Thioredoxin peroxidase from Pseudomonadota, one of a family of enzymes that reduce peroxides using thiols, presents a mixed surface to a small helical binder. Greasy side chains lie beside basic ones on its helices, while the neighbouring loops carry acidic residues and exposed aromatic rings. A binder therefore has to bury nonpolar surface and, within a few residues, place charges of the correct sign. Every structure and every verdict on binding given here comes from computation; nothing has been measured at the bench.

Target sequence, thioredoxin peroxidase: MLVTIKKIAVISFFFTHSLFALQIGDIAPNFDASTSQGKFNFYNWSGENWVILFSHPADFTPVCTTELAEVAKLQPQFEKRDVKVLALSSGSVADHLEWIPHINEYKDSLINNDPLIGIIESLSENTDVRYPIIADEDLSIAMRYGMYHPKAKPNSNSLGSGVKETVRSVFIIDSNKIVQTILVYPKNIGRNFTEIVRIVDALQLSEKHKVSTPANWEMGDPVIVSNEIPTEDIKDKYDTREVNIFRNYLKLIDQPDYFEGSKKGKQRSKGGFK
Starting binder sequence, 76 residues: MKLTKEELKKERKELFKEVRDFKKEVKDFKLTKSPKEVLRELLFDLSQPNLSQEELENAKKIFEIVKKIVEKEIKQ

Here is the predicted structure of the unmutated complex.
């Protein structure tokens, strides 16, 4: 009797939890998706990779085109970090497929106008779009992830069965399906995707070496050592020559020399130099 | 000239320091985005455990190119 009642209460609690906004530290909701690259299940598709899941308001629009082109250009950098990229909007699969050549043309113009970007292309692979774009036509995935403006007009019914456009959301999801970072931008503000790469670097470094990154940290900068590690142990633990101390609570070392593979020791892919 | 595993690790660490120090030296100049992105990617790649000698030599070439472009931007 009591065991049956507890089981019912647990099941009921699980169903009501889907009504709360997704936060960092939560498990990223699983879903099935129709995409520009076919249908797949999110967890099966992502495997043991990190994921950048980002929403964009609409296909064939100026800000979105610049953003997806920047993501296309950055694909080799994400791949080197074992990060899969996944875009989402309410557009159809057919719309996404028609739009991708436009994104690639704009991406090529960015490369042609910058000689240093050309170094990457001349030494590495084609950067045409190879990430999937979800056709979330009923906005069911966007609703589960909270990718729409929470203050939709009272007459939102004129937009059909729900919000017709997403806001500019980014979810950084680790290899354990835990949401590590959420960024949300309004429609008129294009996102900085090199900042997304910087955040991934900080998160992966922190996970592997149990360090924190200071404000404005970039790859190569000093890192913060946990106060739980005795000061006398820091040099041996991190194989470092100096510990720069501000008072008793802020201890900086050179960035650890070495990234290991993904969490649980999985080896990182070979990409990177060419 | 083929490097031993130990020599390769030593040269990788030395190049990492050179790139890091250069990035620090130029951080206060108004540079375009691309040099900063390439310097970041060099540091990421030079921190990888399985860097081949070919990859190290390519990183050296890229670093020399980036230095020249940054020096041009600073002089303008």
């Amino acid at each position: 009797m009591l065991v049956t009642i507890k089981k019912i209460a647990v099941i009921s609690f699980f169903f009501t939890h889907s009504l709360f906004a997704l936060q960092i530290g939560d498990i990223a909701p699983n879903f099935d998706a129709s995409t520009s690259q076919g249908k797949f299940n999110f967890y099966n598709w992502s495997g043991e990779n990190w994921v950048i899941l980002f929403s964009h308001p609409a296909d064939f629009t100026p800000v979105c085109t610049t953003e997806l082109a920047e993501v296309a250009k950055l694909q080799p950098q994400f791949e080197k970090r074992d990060v899969k990229v996944l875009a989402l909007s309410s557009g159809s699969v057919a719309d996404h497929l028609e739009w991708i050549p436009h994104i690639n043309e704009y991406k090529d113009s960015l490369i042609n106008n910058d000689p240093l970007i050309g170094i990457i292309e001349s030494l590495s692979e084609n950067t045409d779009v190879r990430y999937p774009i979800i056709a979330d036509e009923d906005l069911s995935i966007a609703m589960r992830y909270g990718m729409y403006h929470p203050k939709a007009k009272p007459n939102s019914n004129s937009l059909g069965s729900g919000v017709k456009e997403t806001v500019r959301s980014v979810f950084i999801i680790d290899s354990n399906k835990i949401v590590q970072t959420i960024l949300v931008y309004p429609k008129n503000i294009g996102r900085n995707f090199t900042e997304i790469v910087r955040i991934v670097d900080a998160l992966q470094l922190s996970e592997k070496h149990k360090v924190s990154t200071p404000a404005n940290w970039e790859m190569g900068d000093p890192v913060i050592v946990s106060n739980e590690i005795p000061t006398e142990d820091i040099k041996d633990k991190y194989d470092t020559r100096e510990v720069n101390i501000f008072r008793n609570y802020l201890k900086l070392i050179d960035q650890p020399d070495y990234f290991e593979g993904s969490k649980k020791g999985k080896q990182r892919s070979k990409g990177g130099f060419k | 000239m083929k490097l031993t595993k130990e020599e390769l690790k030593k040269e990788r660490k030395e190049l990492f320091k050179e790139v890091r120090d250069f990035k620090k030296e130029v951080k206060d100049f108004k540079l375009t985005k691309s040099p900063k992105e390439v310097l970041r990617e060099l540091l990421f790649d030079l921190s990888q455990p399985n860097l081949s000698q070919e990859e190290l030599e390519n990183a050296k070439k890229i670093f020399e190119i980036v230095k020249k472009i940054v020096e041009k931007e600073i002089k303008q």

The binder is a bundle of three helices. In the modelled starting complex, helix 1 sets Arg12, Arg20 and Lys23 against the target's Asp257, Asp254 and Glu218. Helix 2 lies at the centre: its Glu41 and Asp45 pair with target Lys80, its Phe44 covers Lys80, Arg81 and Met219, and its Pro35 meets Leu116. Helix 3 adds Ile65 and Ile69, against target Ile119 and Leu116. This design is the first baseline, and each mutant below is compared with the baseline current at that point.

The first mutant is Glu41→Val/Leu46→Val/Ile65→Val. In the baseline, Glu41 on helix 2 contacts target Gln77 and forms salt bridges with Lys80 and Arg81; Leu46 has no steady contact, and Ile65 on helix 3 rests on Ile119. What this variant does to binding, relative to the baseline, is predicted to be a reduction, so the baseline stands. Val41 still touches Gln77 and Val65 still touches Ile119, but both salt bridges are gone and the pose shifts. Losing a negative charge beside two basic residues is a likely contributor, although the three substitutions are not separated.

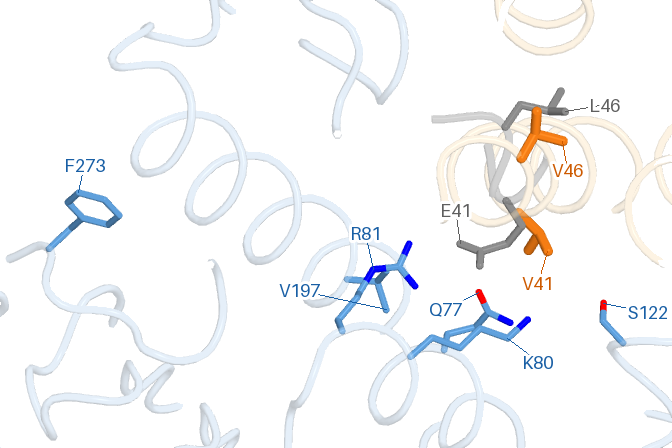
Glu41→Val and Leu46→Val, with the old side chains in gray, the new ones in orange and target residues including Gln77, Lys80 and Arg81 in blue. Throughout, dashed lines are the polar contacts of just the one model drawn; the text counts only contacts that most of the models share.

The next mutant, Leu43→Ile/Asp45→Glu/Gln48→Ser, alters helix 2 and the loop after it. Leu43 sits on target Met219, Asp45 pairs with Lys80 and touches Phe273, and Gln48 only grazes Phe259 and Arg268. Following these substitutions, predicted binding to the target is reduced, and the baseline is retained. Ile43 reaches Gly220 as well as Met219, and Glu45 keeps its salt bridge while its side chain adds a hydrogen bond to the backbone of Gly272. Glu41, however, loses its salt bridge with Lys80. The contacts are mixed and do not clearly explain the decline.

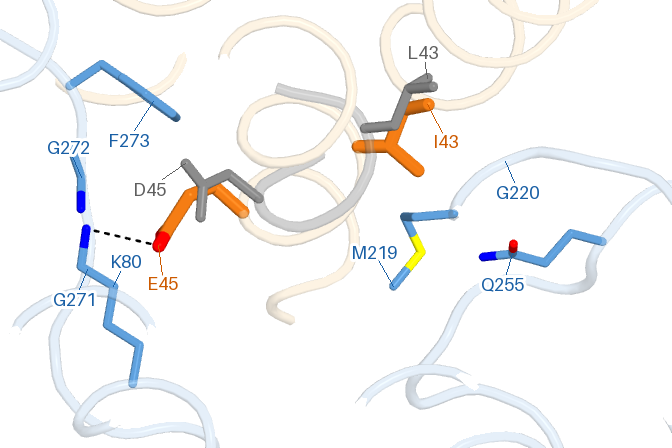
Leu43→Ile and Asp45→Glu, near target Lys80, Met219, Gly220 and Gly272.

Phe44→Val/Asn50→Asp/Leu51→Ile combines a helix 2 substitution with two in the following loop. Phe44 covers target Lys80, Arg81 and Met219; Asn50 has no steady contact, and Leu51 only brushes Phe273. Judged against the baseline, this mutant is predicted to confer diminished binding, and it is not carried forward. Val44 still touches Lys80 and Arg81 but no longer Met219, and the pose shifts. The smaller side chain probably covers less of the site, though the other two substitutions may also matter.

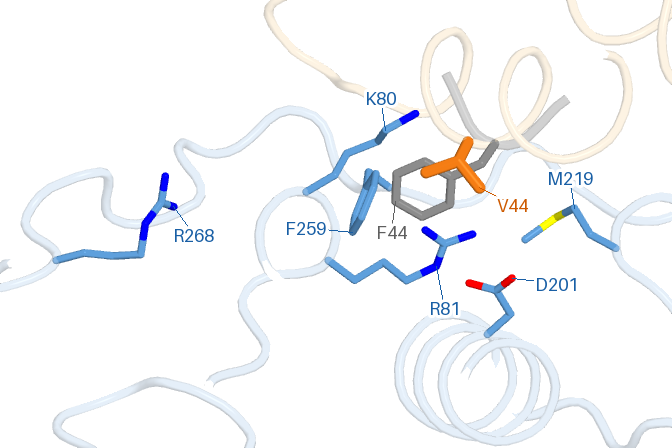
Phe44→Val, beside target Lys80, Arg81 and Met219.

In Lys13→Trp/Phe44→Ala, helix 1 gains an aromatic ring and helix 2 loses one. Lys13 lies against target Asp257, and Phe44 against Lys80, Arg81 and Met219. For this pair, binding is predicted to deteriorate versus the baseline, which remains in place. Trp13 contacts Pro256 and Asp257, while Ala44 makes only slight contact with Arg81 and Met219, in a shifted pose. Alanine is probably too small to fill the space left by phenylalanine, but the effect of Trp13 cannot be separated from it.

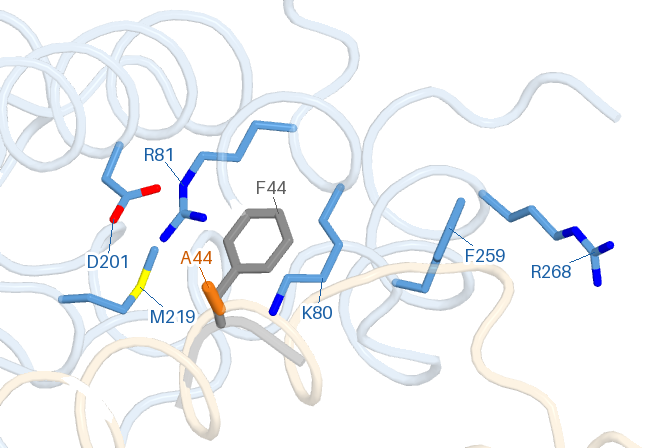
Phe44→Ala, with target Lys80, Arg81 and Met219 around the position.

Gln48→Asp/Asn50→Asp places two acids in the loop between helices 2 and 3. Gln48 only grazes target Phe259 and Arg268, and Asn50 has no steady contact. The mutant is thought to leave this binder better able to bind the target, so both substitutions are carried into a new baseline. Asp48 now sits against Phe259 and forms a salt bridge with Lys263, whereas Asp50 still touches nothing steadily. Firmer contact at position 48 may underlie the gain, although the two substitutions arrive together.

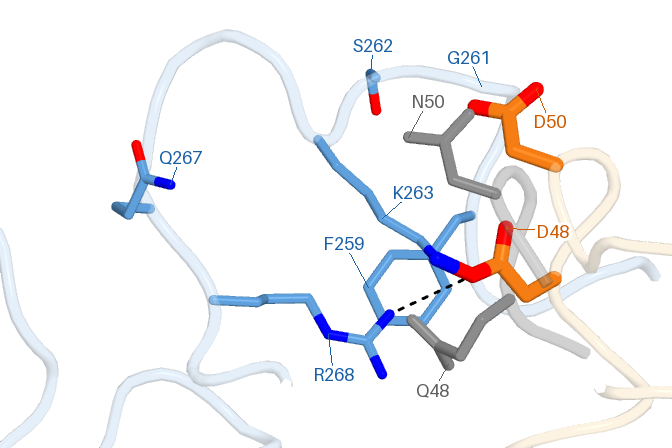
Gln48→Asp and Asn50→Asp, near target Phe259, Lys263 and Arg268.

Arg12→Tyr/Phe44→Met/Asp45→Glu is built on that new baseline. There, Arg12 on helix 1 pairs with target Asp257, Phe44 spans Lys80, Arg81, Met219, Tyr258 and Phe259, and Asp45 pairs with Lys80 and touches Phe273. What this variant does to predicted binding, relative to the baseline, is reduce it severely, and the baseline is kept. Tyr12 moves onto Phe259 and gives up the salt bridge. Met44 retains only Arg81 and Tyr258, while Glu45 still pairs with Lys80. Removing the positive charge opposite Asp257 is one plausible cause among several.

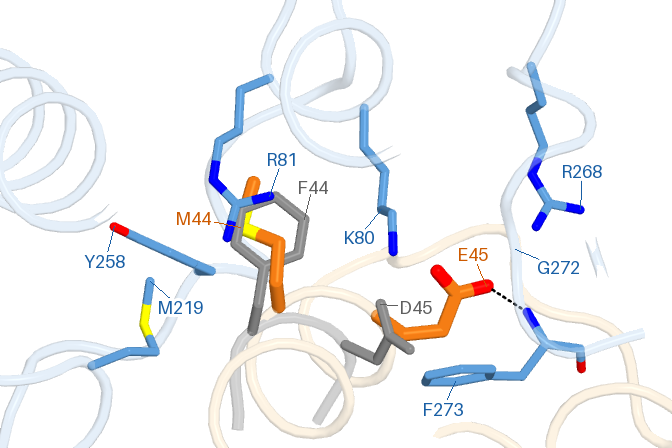
Phe44→Met and Asp45→Glu, near target Lys80, Arg81, Met219 and Tyr258.

Lys24→Asn/Asp48→Asn makes two charged positions neutral. Lys24 on helix 1 has no steady contact, while Asp48 rests on target Phe259 and pairs with Lys263. Following these substitutions, predicted binding is essentially unaltered, and the baseline does not change. Asn48 loses the salt bridge but stays against Phe259; Asn24 lightly touches Asp221, and nearby Lys23 gains a salt bridge with that same residue. The Lys263 pairing is therefore probably not essential, unless the changes around helix 1 compensate for its loss.

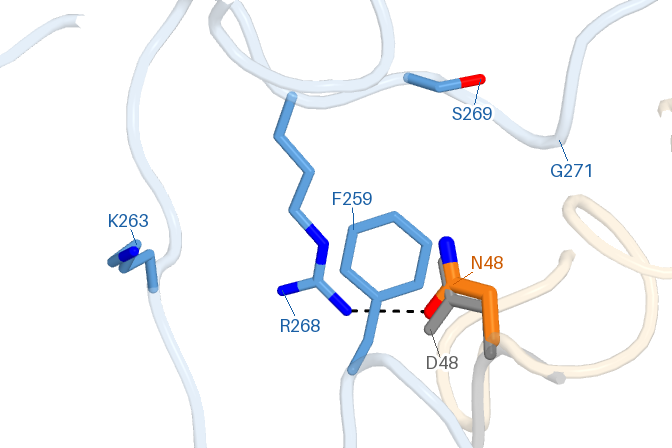
Asp48→Asn, beside target Phe259, Lys263 and Arg268.

Leu43→Ala/Phe44→Leu trims two adjacent nonpolar residues on helix 2. Leu43 sits on target Met219, and Phe44 reaches Lys80, Arg81, Met219, Tyr258 and Phe259. Judged against the baseline, the mutant is predicted to confer diminished binding, and the baseline stands. Leu44 keeps every one of those partners and Ala43 still meets Met219, but Arg40 loses its contact with Met219. Reduced nonpolar bulk over Met219 is a reasonable explanation, though the two positions are not tested apart.

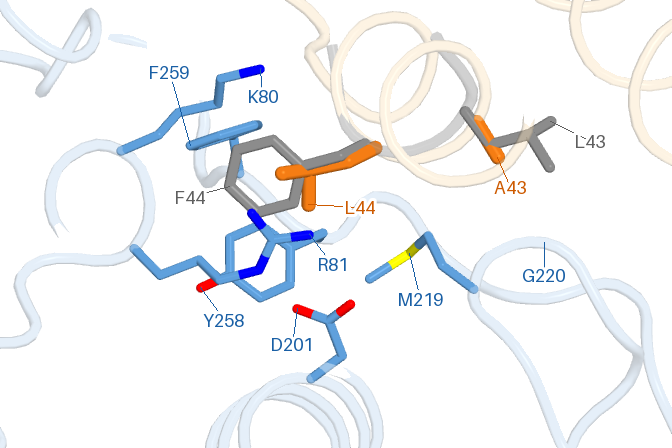
Leu43→Ala and Phe44→Leu, around target Met219, Tyr258 and Phe259.

Lys33→Met/Phe44→Glu/Asp50→Gly changes helix 2 at two points and the loop at one. Lys33 pairs with target Glu70 but lies close to the like-charged Lys73; Phe44 makes its five contacts as before, and Asp50 makes none. For this mutant, binding is predicted to deteriorate drastically versus the baseline, which is retained. The model does not settle on a reliable arrangement of the complex, so there are no new contacts to interpret and no single substitution can be held responsible.

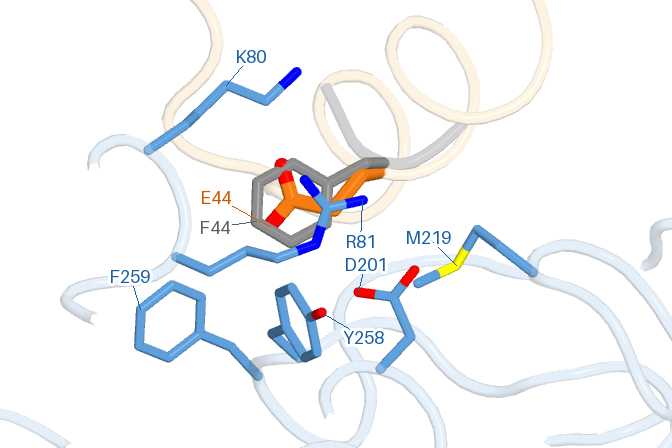
Phe44→Glu, with target Lys80, Arg81, Met219, Tyr258 and Phe259.

Lys23→Arg/Lys33→Gln/Glu37→Asp adjusts polar residues on helices 1 and 2. Lys23 pairs with target Glu218. Lys33 pairs with Glu70 near Lys73, and Glu37 pairs with Lys73 near Glu70, so each also faces a like charge. The mutant is thought to leave this binder better able to bind the target, and all three substitutions join the baseline. Arg23 forms salt bridges with Glu218 and Asp221, and its side chain hydrogen-bonds to the backbone of Met219. Gln33 rests on Thr194, while Asp37 makes only light contact with Gln77 and Thr194. The added polar contacts of Arg23 may help, but the gain belongs to the trio.

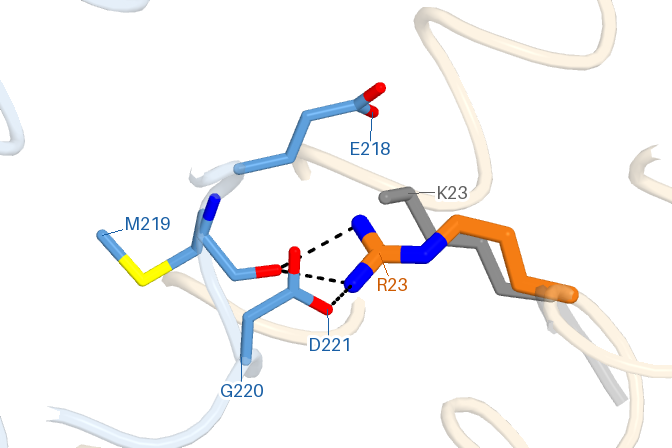
Lys23→Arg, near target Glu218, Met219 and Asp221.

Phe44→Asp/Pro49→Asn replaces two nonpolar residues with polar ones. Phe44 covers the same five target residues, and Pro49 in the loop sits on Asp257, Phe259 and Glu260. What this variant does to binding, relative to the updated baseline, is predicted to be a reduction, so it is set aside. Asp44 gains salt bridges with Lys80 and Lys264 but lies near the like-charged Asp201 and loses Tyr258 and Phe259; Asn49 makes only faint contacts. The new charge pairs probably do not repay the lost nonpolar contact.

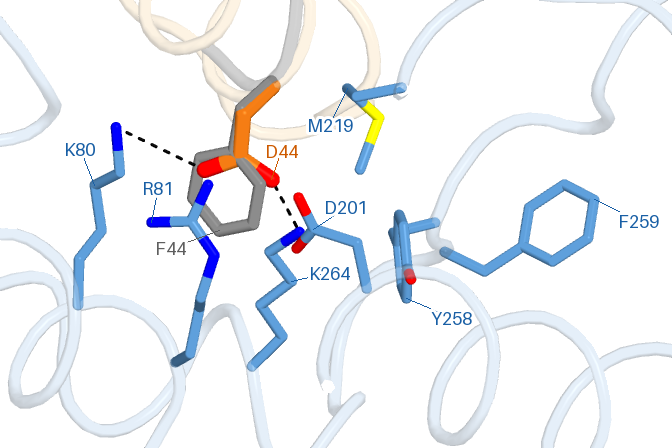
Phe44→Asp, near target Lys80, Asp201, Tyr258, Phe259 and Lys264.

Glu14→Ala/Val66→Thr touches the edge of the interface. Glu14 on helix 1 has no steady contact, and Val66 on helix 3 only grazes target Leu116. Following these substitutions, binding is predicted to be about the same, and the baseline is unchanged. Ala14 remains without contact, Thr66 lightly touches Leu116 and Ile120, and Val38 gains contact with Leu123. Neither altered position carries much of the interface, which fits the flat result.

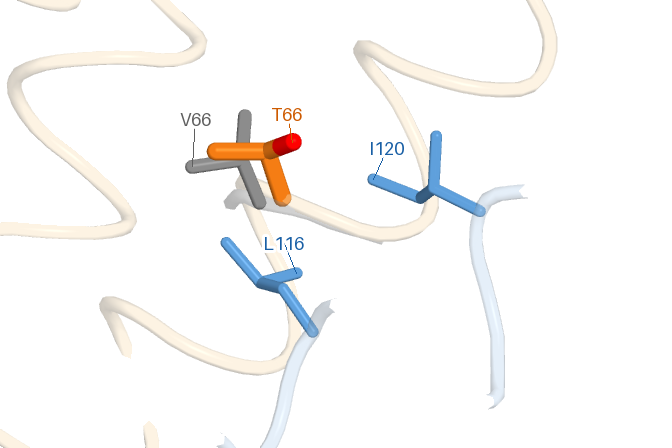
Val66→Thr, beside target Leu116 and Ile120.

Lys5→Pro/Ile69→Val pairs a substitution near the start of helix 1 with one on helix 3. Lys5 has no steady contact, while Ile69 sits on target Leu116. Judged against the baseline, the mutant is predicted to confer no appreciable change in binding, and the baseline stays. Pro5 still touches nothing, and Val69 still rests on Leu116. Valine is slightly smaller but equally nonpolar, which probably explains why it is tolerated.

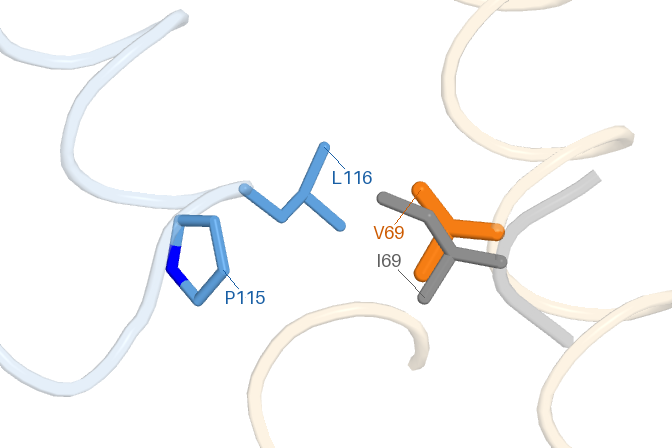
Ile69→Val, against target Leu116 and Pro115.

Thr32→Ser/Phe44→Val/Glu71→Leu returns to position 44. Phe44 makes its usual five contacts, while Thr32, in the loop before helix 2, and Glu71, on helix 3, make no steady ones. For this mutant, binding is predicted to hold about steady versus the baseline, which is not replaced. Val44 gives up Lys80 and Arg81 but keeps Met219, Tyr258 and Phe259; positions 32 and 71 remain without contact. Retaining the nonpolar contacts with the loops may be what makes valine acceptable here.

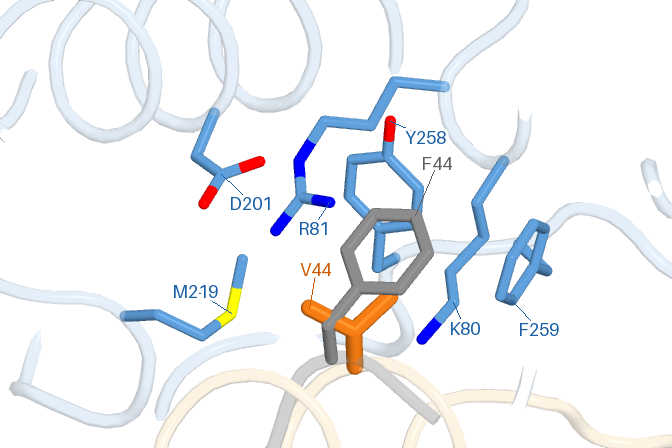
Phe44→Val, near target Met219, Tyr258 and Phe259.

The best design overall is thus the baseline that carries Lys23→Arg, Lys33→Gln, Glu37→Asp, Gln48→Asp and Asn50→Asp. It is predicted to bind better than the starting design, with a confidently modelled interface.

Best binder sequence: MKLTKEELKKERKELFKEVRDFRKEVKDFKLTQSPKDVLRELLFDLSDPDLSQEELENAKKIFEIVKKIVEKEIKQ

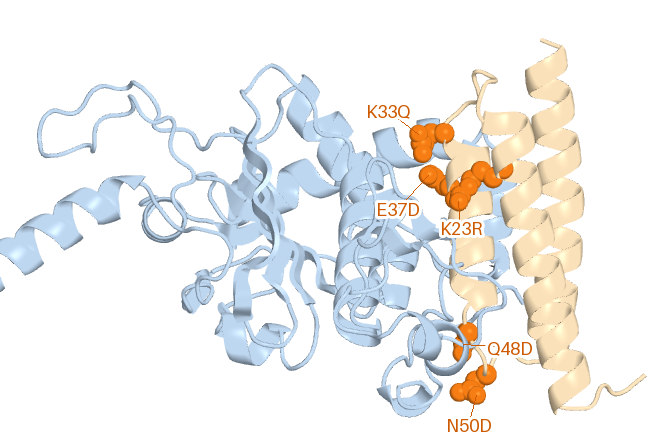
The whole complex, with the target in pale blue, the binder in pale orange and the side chains that differ from the starting design as orange spheres.

Taken together, the predictions favor a binder that matches this target's patchwork of charge and grease. On helix 1, basic side chains suit the acidic loops: Arg12 and Lys13 face Asp257, Arg20 faces Asp254, and Arg23 faces Glu218 and Asp221. Replacing Arg12 or Lys13 with an aromatic residue occurs only in weaker mutants, though never alone. On helix 2, Glu41 and Asp45 answer the basic Lys80, with Glu41 also reaching Arg81. Losing the acid at 41 is best avoided, and lengthening the one at 45 finds no support, with the caveat that both were tested in combinations.

Between these charges, Leu43 and Phe44 supply nonpolar cover for Met219 and, from position 44, for Tyr258 and Phe259. Phenylalanine remains the safest choice at 44. Valine is tolerated in one setting but not in another, and alanine, methionine, leucine and both acids appear only in weaker mutants. Pro49 is also worth keeping, on the evidence of one combined test. At position 48, aspartate and asparagine both look serviceable against Phe259. Helix 3 needs modest nonpolar side chains at 65 and 69 for Ile119 and Leu116, and valine serves at 69. Positions without steady contact, such as 5 and 14, appear to leave more freedom.